# Reshaping a nanobody interface against a clostridial ABC transporter substrate-binding protein

The starting design is a 125-residue nanobody modelled against an ABC transporter substrate-binding protein from Clostridia, possibly a single domain of it. All structures and binding changes here come from computation, and none is an experimental measurement.

Target sequence: MDIVLWRMRIKDGKEERAQEWIAFLQEHQEEGNKTLKNEKEHLEIYFFNQENGAAYAYMFVLADDLDYAAKIAENSGNPLDAKHMEYMSVCVDLEDCTQLSPVLALGDFSVFHSKK

Starting nanobody: QVQLVESGGGLVQAGGSLRLACIASGRTSSISVMAWFRQAPGKEREFVAAIKVGNGVSYYGESVKGRFTISRDNAKNTVYLQMNRLKPEDTAVYFCAALESAGRPAFFNKDSYFWGQGTQVTVSS

Predicted starting complex, target first:
């Protein structure tokens, strides 16, 4: 079971585009959830926050295996995924993007297994 | 342990074309994406284009979509950027980049990539 938290600075002046990005994902949630299921990602949860005068998007991911998820995504030709990537390229500041690993995770992760 | 060497930069008139190449060497078997980024003086590094190694699917930044084409020669571990209808705003250092298997946010995290040294493209008006 893999967990990661991404902290992504939103480029100055792109805050409205970031809201469009999340609205796009919400509008296409059913297809997006199917994509996550194929990747064995159980949760992908987004948060916005203002920090030191800048906007940030946080993305929490819980998956069976992030390397597996990446390999499935690597071979995807899904147009929804392409639009998602375009939004991120417009919104996210490459120079202020951090991957955080958990130092502690409490819970019953067996509930996320697709089969026993 | 991936080395990336760019070539094909130079001076070109507005409306012209240029083709960049990037040769990957070293431990290339784990590379899942090859990409181009660019950086003009005093500006943030900007995503230009990417290609997935496994299936050849390409992605483009909004400012270059329809004008630039990324392609790859699998046999040579070489990625190309064909740049057409160039504008003065395209003037920048262009960086080749390689990404190992990673989730979607890794595309936009500079620390996730192996970087080339960059090649200068100057578009005169």
């Amino acid at each position: 079971m893999d967990i990661v938290l991404w902290r992504m600075r939103i480029k100055d002046g792109k805050e409205e585009r970031a809201q469009e990005w999340i609205a796009f994902l919400q509008e296409h949630q059913e297809e997006g959830n199917k994509t996550l299921k194929n990747e064995k990602e159980h949760l992908e949860i987004y948060f916005f926050n203002q920090e030191n005068g800048a906007a940030y998007a946080y993305m929490f991911v819980l998956a069976d295996d992030l390397d597996y998820a990446a390999k499935i995504a690597e071979n995807s030709g899904n147009p929804l995924d392409a639009k998602h990537m375009e939004y991120m390229s417009v919104c996210v500041d490459l120079e202020d993007c951090t991957q955080l690993s958990p130092v502690l995770a409490l819970g019953d992760f067996s509930v996320f297994h697709s089969k026993k | 342990q991936v080395q990336l060497v760019e070539s094909g930069g130079g001076l070109v008139q507005a409306g012209g074309s240029l083709r960049l190449a990037c040769i990957a060497s070293g431990r290339t078997s784990s590379i899942s994406v090859m990409a181009w980024f660019r950086q003009a003086p005093g500006k943030e590094r900007e995503f230009v284009a990417a290609i997935k190694v496994g299936n050849g699917v390409s992605y483009y930044g909004e400012s270059v979509k329809g004008r630039f084409t990324i392609s790859r020669d699998n046999a040579k571990n070489t990625v190309y950027l064909q740049m057409n209808r160039l504008k003065p705003e395209d003037t920048a250092v262009y960086f080749c980049a390689a990404l190992e298997s990673a989730g979607r946010p890794a595309f936009f995290n500079k620390d996730s990539y192996f970087w080339g040294q960059g090649t200068q493209v100057t578009v005169s008006s």

Residues are numbered sequentially along each chain, without an antibody numbering scheme.

The nanobody's CDR3 lies across the target's Trp6, Met59, Met85 and Met88. CDR2 hydrogen-bonds to the target backbone at Ala73, Asn75 and Ser76, while framework residues Glu62 and Lys65 form salt bridges with the target's Arg17 and Glu86. Each round tests one substitution in the parent, the best nanobody so far.

## Round 1: glutamate in place of Phe108

With glutamate in place of Phe108 in CDR3, computed binding goes down sharply. The parent's ring rests on the target's Met85, Met88, Ser89 and Val92, whereas the variant has no reliable docking position. Burying a charge in this largely nonpolar patch is probably costly.

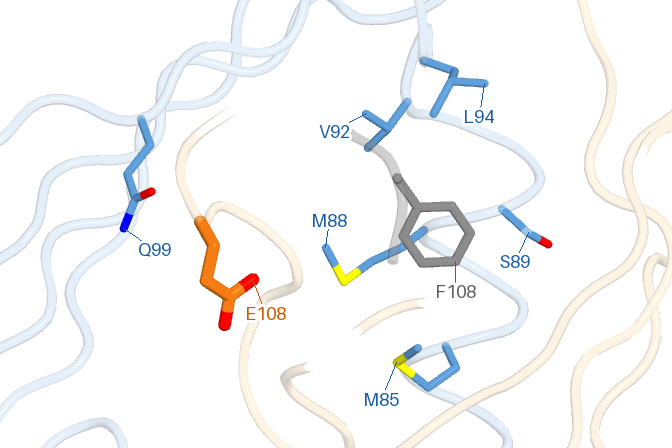
Glutamate in place of Phe108, laid onto the parent's pose near Met85, Met88 and Val92, with the old side chain gray, the new one orange and target residues blue. In every panel, a dashed line is a polar contact in that particular model; only those that persist from model to model count as bonds in the text.

## Round 2: asparagine in place of Lys52

Computed binding goes down when CDR2 carries asparagine in place of Lys52. The lysine hydrogen-bonds to the target backbone at Ala73 and Ser76, touches Glu74 and pairs with Asp81. The variant's placement is uncertain, but a shorter, neutral side chain likely cannot maintain this network.

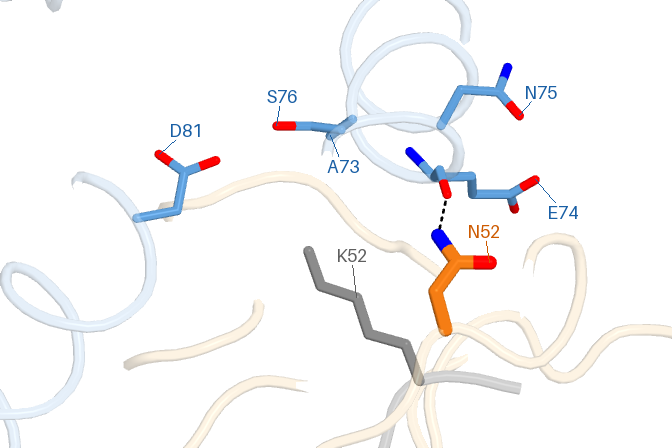
Asparagine in place of Lys52, with the target's Ala73, Ser76 and Asp81.

## Round 3: glycine in place of Arg104

Glycine in place of Arg104 in CDR3 leaves computed binding about level. The arginine forms salt bridges with the target's Glu39, Glu41 and Asp81 and leans on Met85. Glycine only grazes Met85 and Met88, while neighbouring Pro105 gains the target's Met8. The charge pairs may add little overall, perhaps because water competes for them.

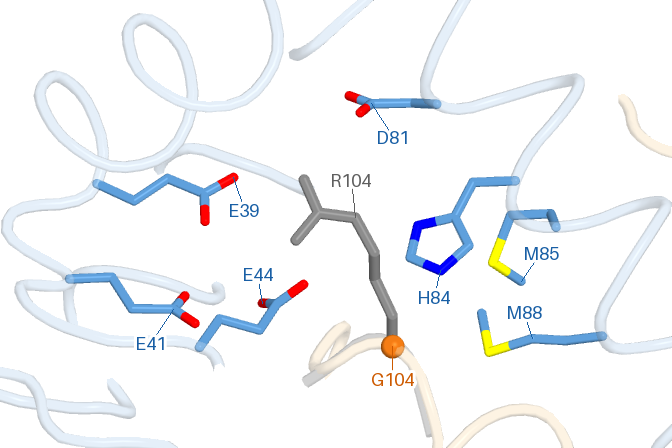
Glycine in place of Arg104, with the target's Glu39, Glu41 and Asp81.

## Round 4: isoleucine in place of Arg104

Computed binding holds roughly steady with isoleucine in place of Arg104. The salt bridges give way to packing against the target's His84, Met85 and Met88. Binder Ala102 gains the target's Ala73 and Glu74, and Asn109 loses Cys97. These exchanges seem to balance, so the starting design remains the parent.

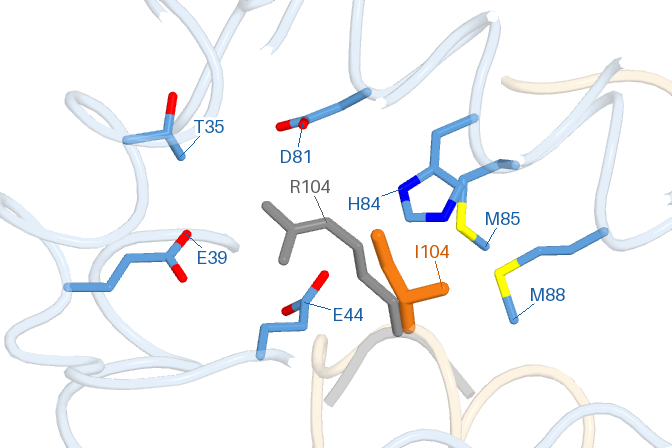
Isoleucine in place of Arg104, with the target's His84, Met85 and Met88.

## Round 5: serine in place of Ala106

With serine in place of Ala106 in CDR3, computed binding goes up. Alanine sits against the target's Trp6, which serine merely brushes. Binder Ala102 gains the target's Glu74, but Arg45 loses Leu94 and Arg104 loses its bridge to Asp81. These contacts do not explain the gain, though a shift in the loop may contribute. The Ser106 variant becomes the parent.

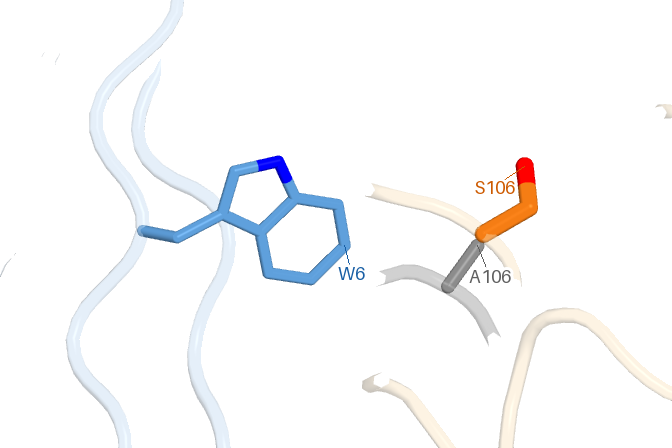
Serine in place of Ala106, beside the target's Trp6.

## Round 6: phenylalanine in place of Arg104

Phenylalanine in place of Arg104 makes little difference to computed binding. In this parent, arginine pairs with the target's Glu39, Glu41 and Glu44. The ring instead lies against Asp81, His84 and Met85, and binder Arg45, Phe47 and Tyr59 pick up contacts. Packing apparently compensates for the lost charge, and the parent is kept.

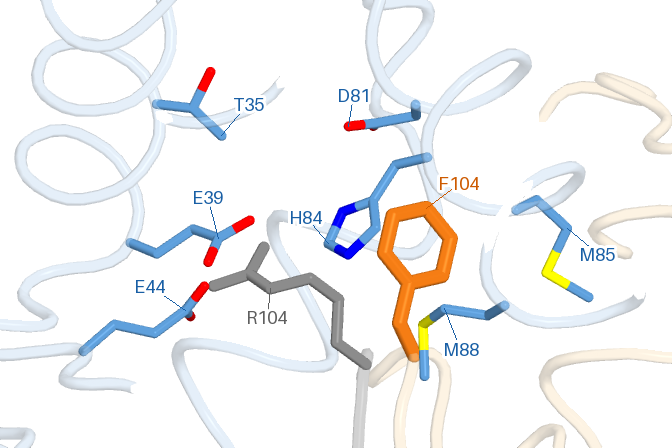
Phenylalanine in place of Arg104, with the target's Asp81, His84 and Met85.

## Round 7: threonine in place of Phe108

Threonine in place of Phe108 sends computed binding steeply down. This parent's ring covers the target's Met85 and Met88. Threonine keeps Met88 and reaches Met8 and Val92 but gives up Met85, and binder Glu62 leaves the target's Val90. A small, partly polar group seems a poor replacement for a broad hydrophobic face.

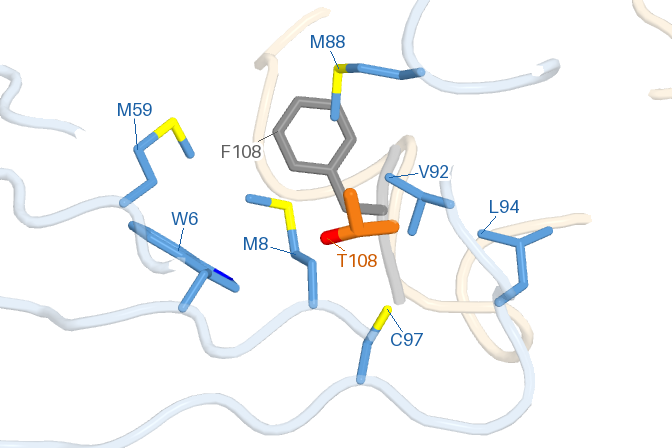
Threonine in place of Phe108, with the target's Met8, Met88 and Val92.

## Round 8: leucine in place of Ala102

Computed binding goes far down with leucine in place of Ala102 in CDR3. Alanine's methyl group fits against the target's helix at Ala73 and Glu74, while the leucine variant cannot be placed with confidence. There may be too little room for it.

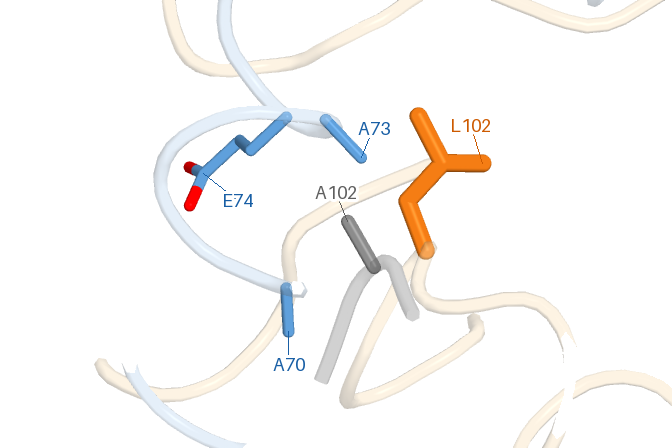
Leucine in place of Ala102, with the target's Ala70, Ala73 and Glu74.

## Round 9: proline in place of Ala102

Proline in place of Ala102 brings computed binding down. It keeps the target's Glu74 and exchanges Ala73 for Ala70. Binder Lys52 regains its bridge to Asp81, and Arg104 and Phe107 add packing, but Phe37 loses the target's Leu94 and Glu62 loses Arg17. The rigid ring may shift how the whole nanobody sits.

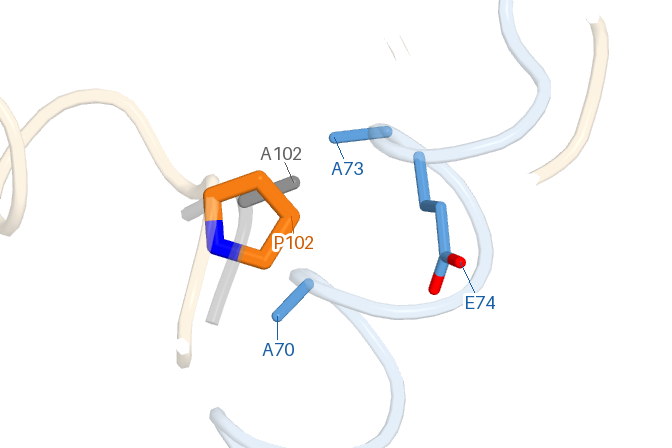
Proline in place of Ala102, with the target's Ala70, Ala73 and Glu74.

## Round 10: histidine in place of Phe108

With histidine in place of Phe108, computed binding goes down heavily. Where phenylalanine lies on the target's Met85 and Met88, this variant yields no dependable arrangement. Histidine is aromatic but smaller and more polar. Together with glutamate and threonine, it suggests that the site needs a large nonpolar side chain.

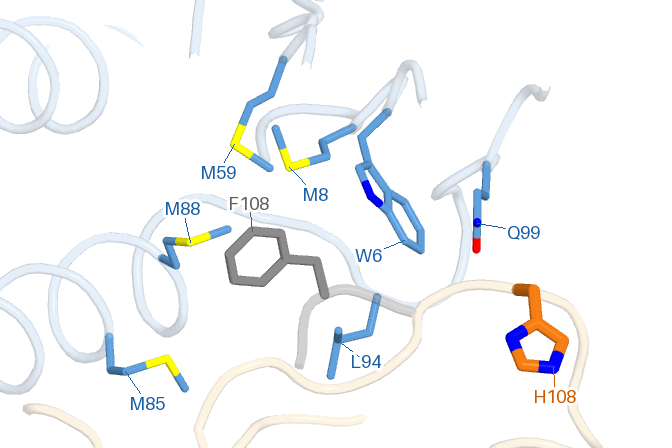
Histidine in place of Phe108, laid onto the parent's pose near the target's Met85 and Met88.

## Round 11: isoleucine in place of Arg104, alongside Ser106

On the Ser106 parent, isoleucine in place of Arg104 takes computed binding sharply down. Arginine's bridges to the target's Glu39, Glu41 and Glu44 are removed, and no trustworthy pose emerges. Lost charge alone cannot explain this, since phenylalanine is tolerated. The same substitution is neutral in round 4, so its effect appears to depend on the surrounding loop.

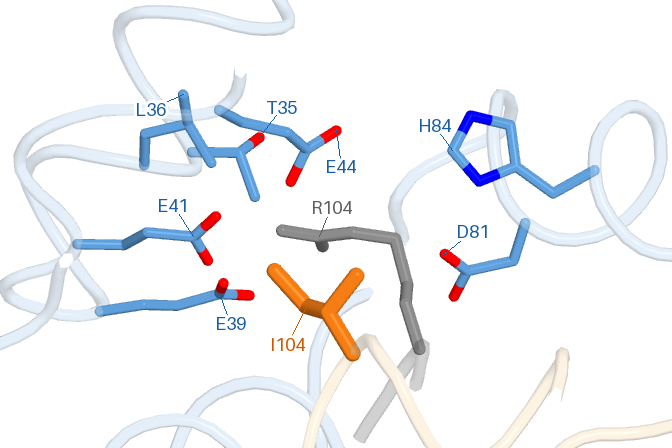
Isoleucine in place of Arg104, with the target's Glu39, Glu41 and Glu44.

## Round 12: histidine in place of Ala102

Histidine in place of Ala102 drives computed binding a long way down. Alanine's fit against the target's Ala73 and Glu74 is replaced by a glancing touch on Ala70. As with leucine and proline, the larger residue probably disturbs a close approach to the helix.

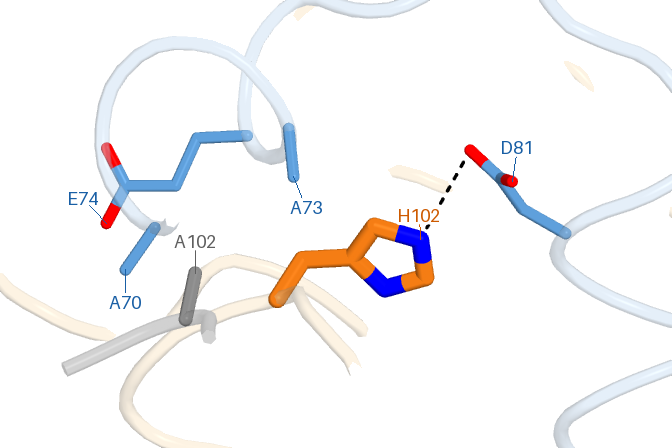
Histidine in place of Ala102, with the target's Ala70, Ala73 and Glu74.

## Round 13: serine in place of Arg104

Computed binding goes down with serine in place of Arg104. The bridges to the target's glutamates disappear and serine hardly reaches His84 and Met88, although binder Phe108 gains Leu94. This parent may need either charge pairing or broad packing here, and serine offers neither.

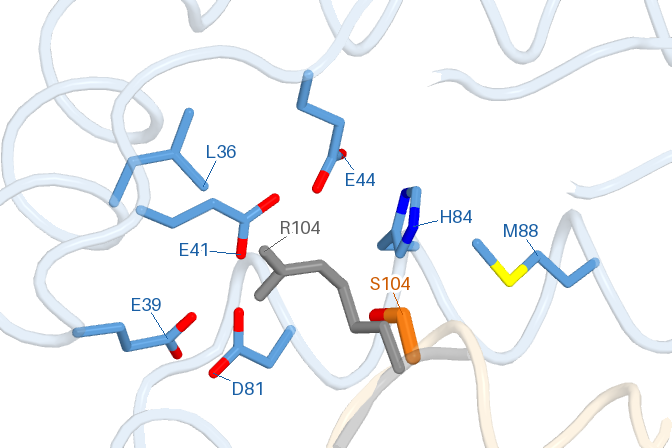
Serine in place of Arg104, with the target's Glu39, Glu41, His84 and Met88.

## Round 14: phenylalanine in place of Ser101

When CDR3 has phenylalanine in place of Ser101, computed binding goes down. Serine only skims the target's Ala70. The ring settles on Ala73 and Glu74, but binder Ala102 loses Glu74, suggesting that the newcomer displaces a well-fitted neighbour.

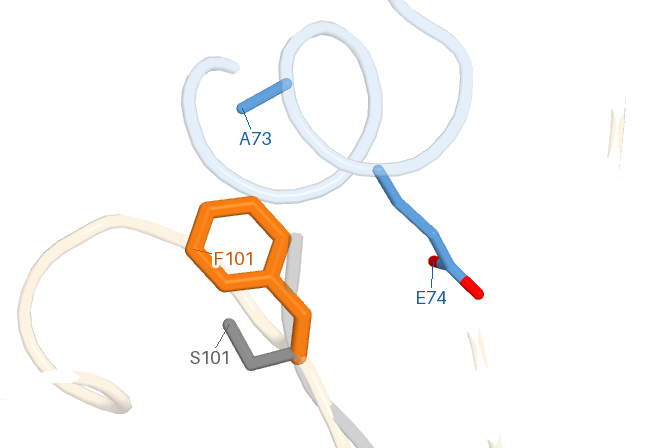
Phenylalanine in place of Ser101, with the parent laid onto the new pose beside the target's Ala73 and Glu74.

## Round 15: leucine in place of Gly103

With leucine in place of Gly103 in CDR3, computed binding goes up sharply. Glycine scarcely meets the target's Ala70, whereas leucine covers Leu66, Ala69 and Ala70, plausibly burying an unused hydrophobic patch. Binder Ser32 gains a hydrogen bond to Glu74, and Tyr59 reaches Asp81. Arg104 trades its bridges to Glu39 and Glu41 for one to Asp81, and Asn109 leaves the target's Trp6. This variant becomes the parent.

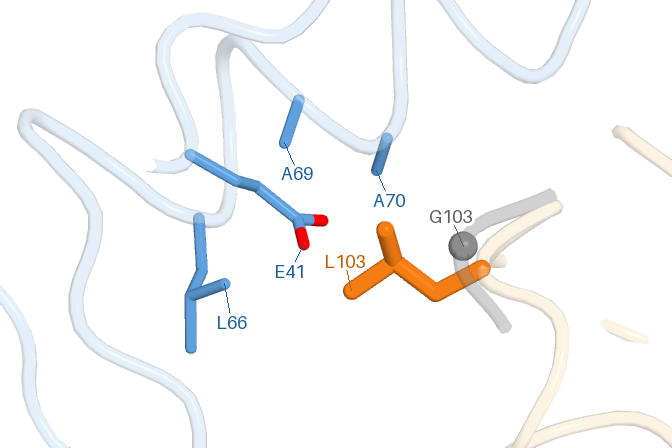
Leucine in place of Gly103, with the target's Leu66, Ala69 and Ala70.

## The resulting design

The best design carries serine in place of Ala106 and leucine in place of Gly103. Its computed binding is far above that of the starting design, and its interface is predicted with moderate confidence.

Final nanobody: QVQLVESGGGLVQAGGSLRLACIASGRTSSISVMAWFRQAPGKEREFVAAIKVGNGVSYYGESVKGRFTISRDNAKNTVYLQMNRLKPEDTAVYFCAALESALRPSFFNKDSYFWGQGTQVTVSS

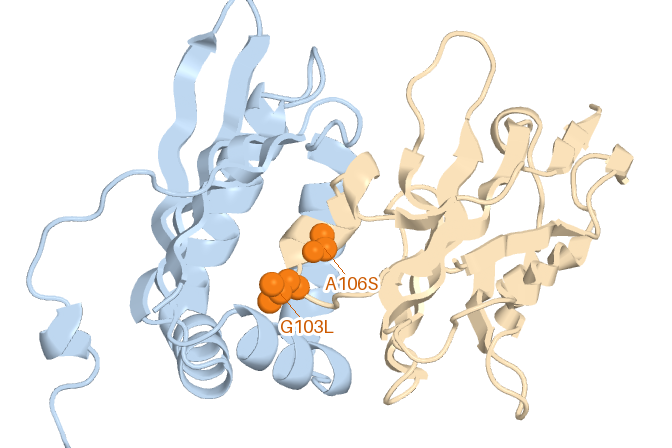
The whole complex, with the target pale blue, the nanobody pale orange and the substituted Leu103 and Ser106 side chains as orange spheres.

## What this target wants from a binder

The predictions favor large hydrophobic side chains at two binder positions: Phe108 over the target's Met85, Met88 and Val92, and Leu103 against Leu66, Ala69 and Ala70. They also favor a compact Ala102 beside the target's Ala73 and Glu74, and a long, positive Lys52 reaching the backbone at Ala73 and Ser76. Serine is preferred to alanine at binder position 106, for unclear reasons.

Binder position 104 depends on context. Alongside Ser106, arginine and phenylalanine fare similarly while isoleucine and serine fare worse, and only arginine is modelled alongside Leu103.

The predictions argue against polar or charged replacements for Phe108, shortening Lys52 to asparagine, and extra bulk at binder positions 101 and 102. Added size appears to pay where it covers free nonpolar surface without crowding a neighbour.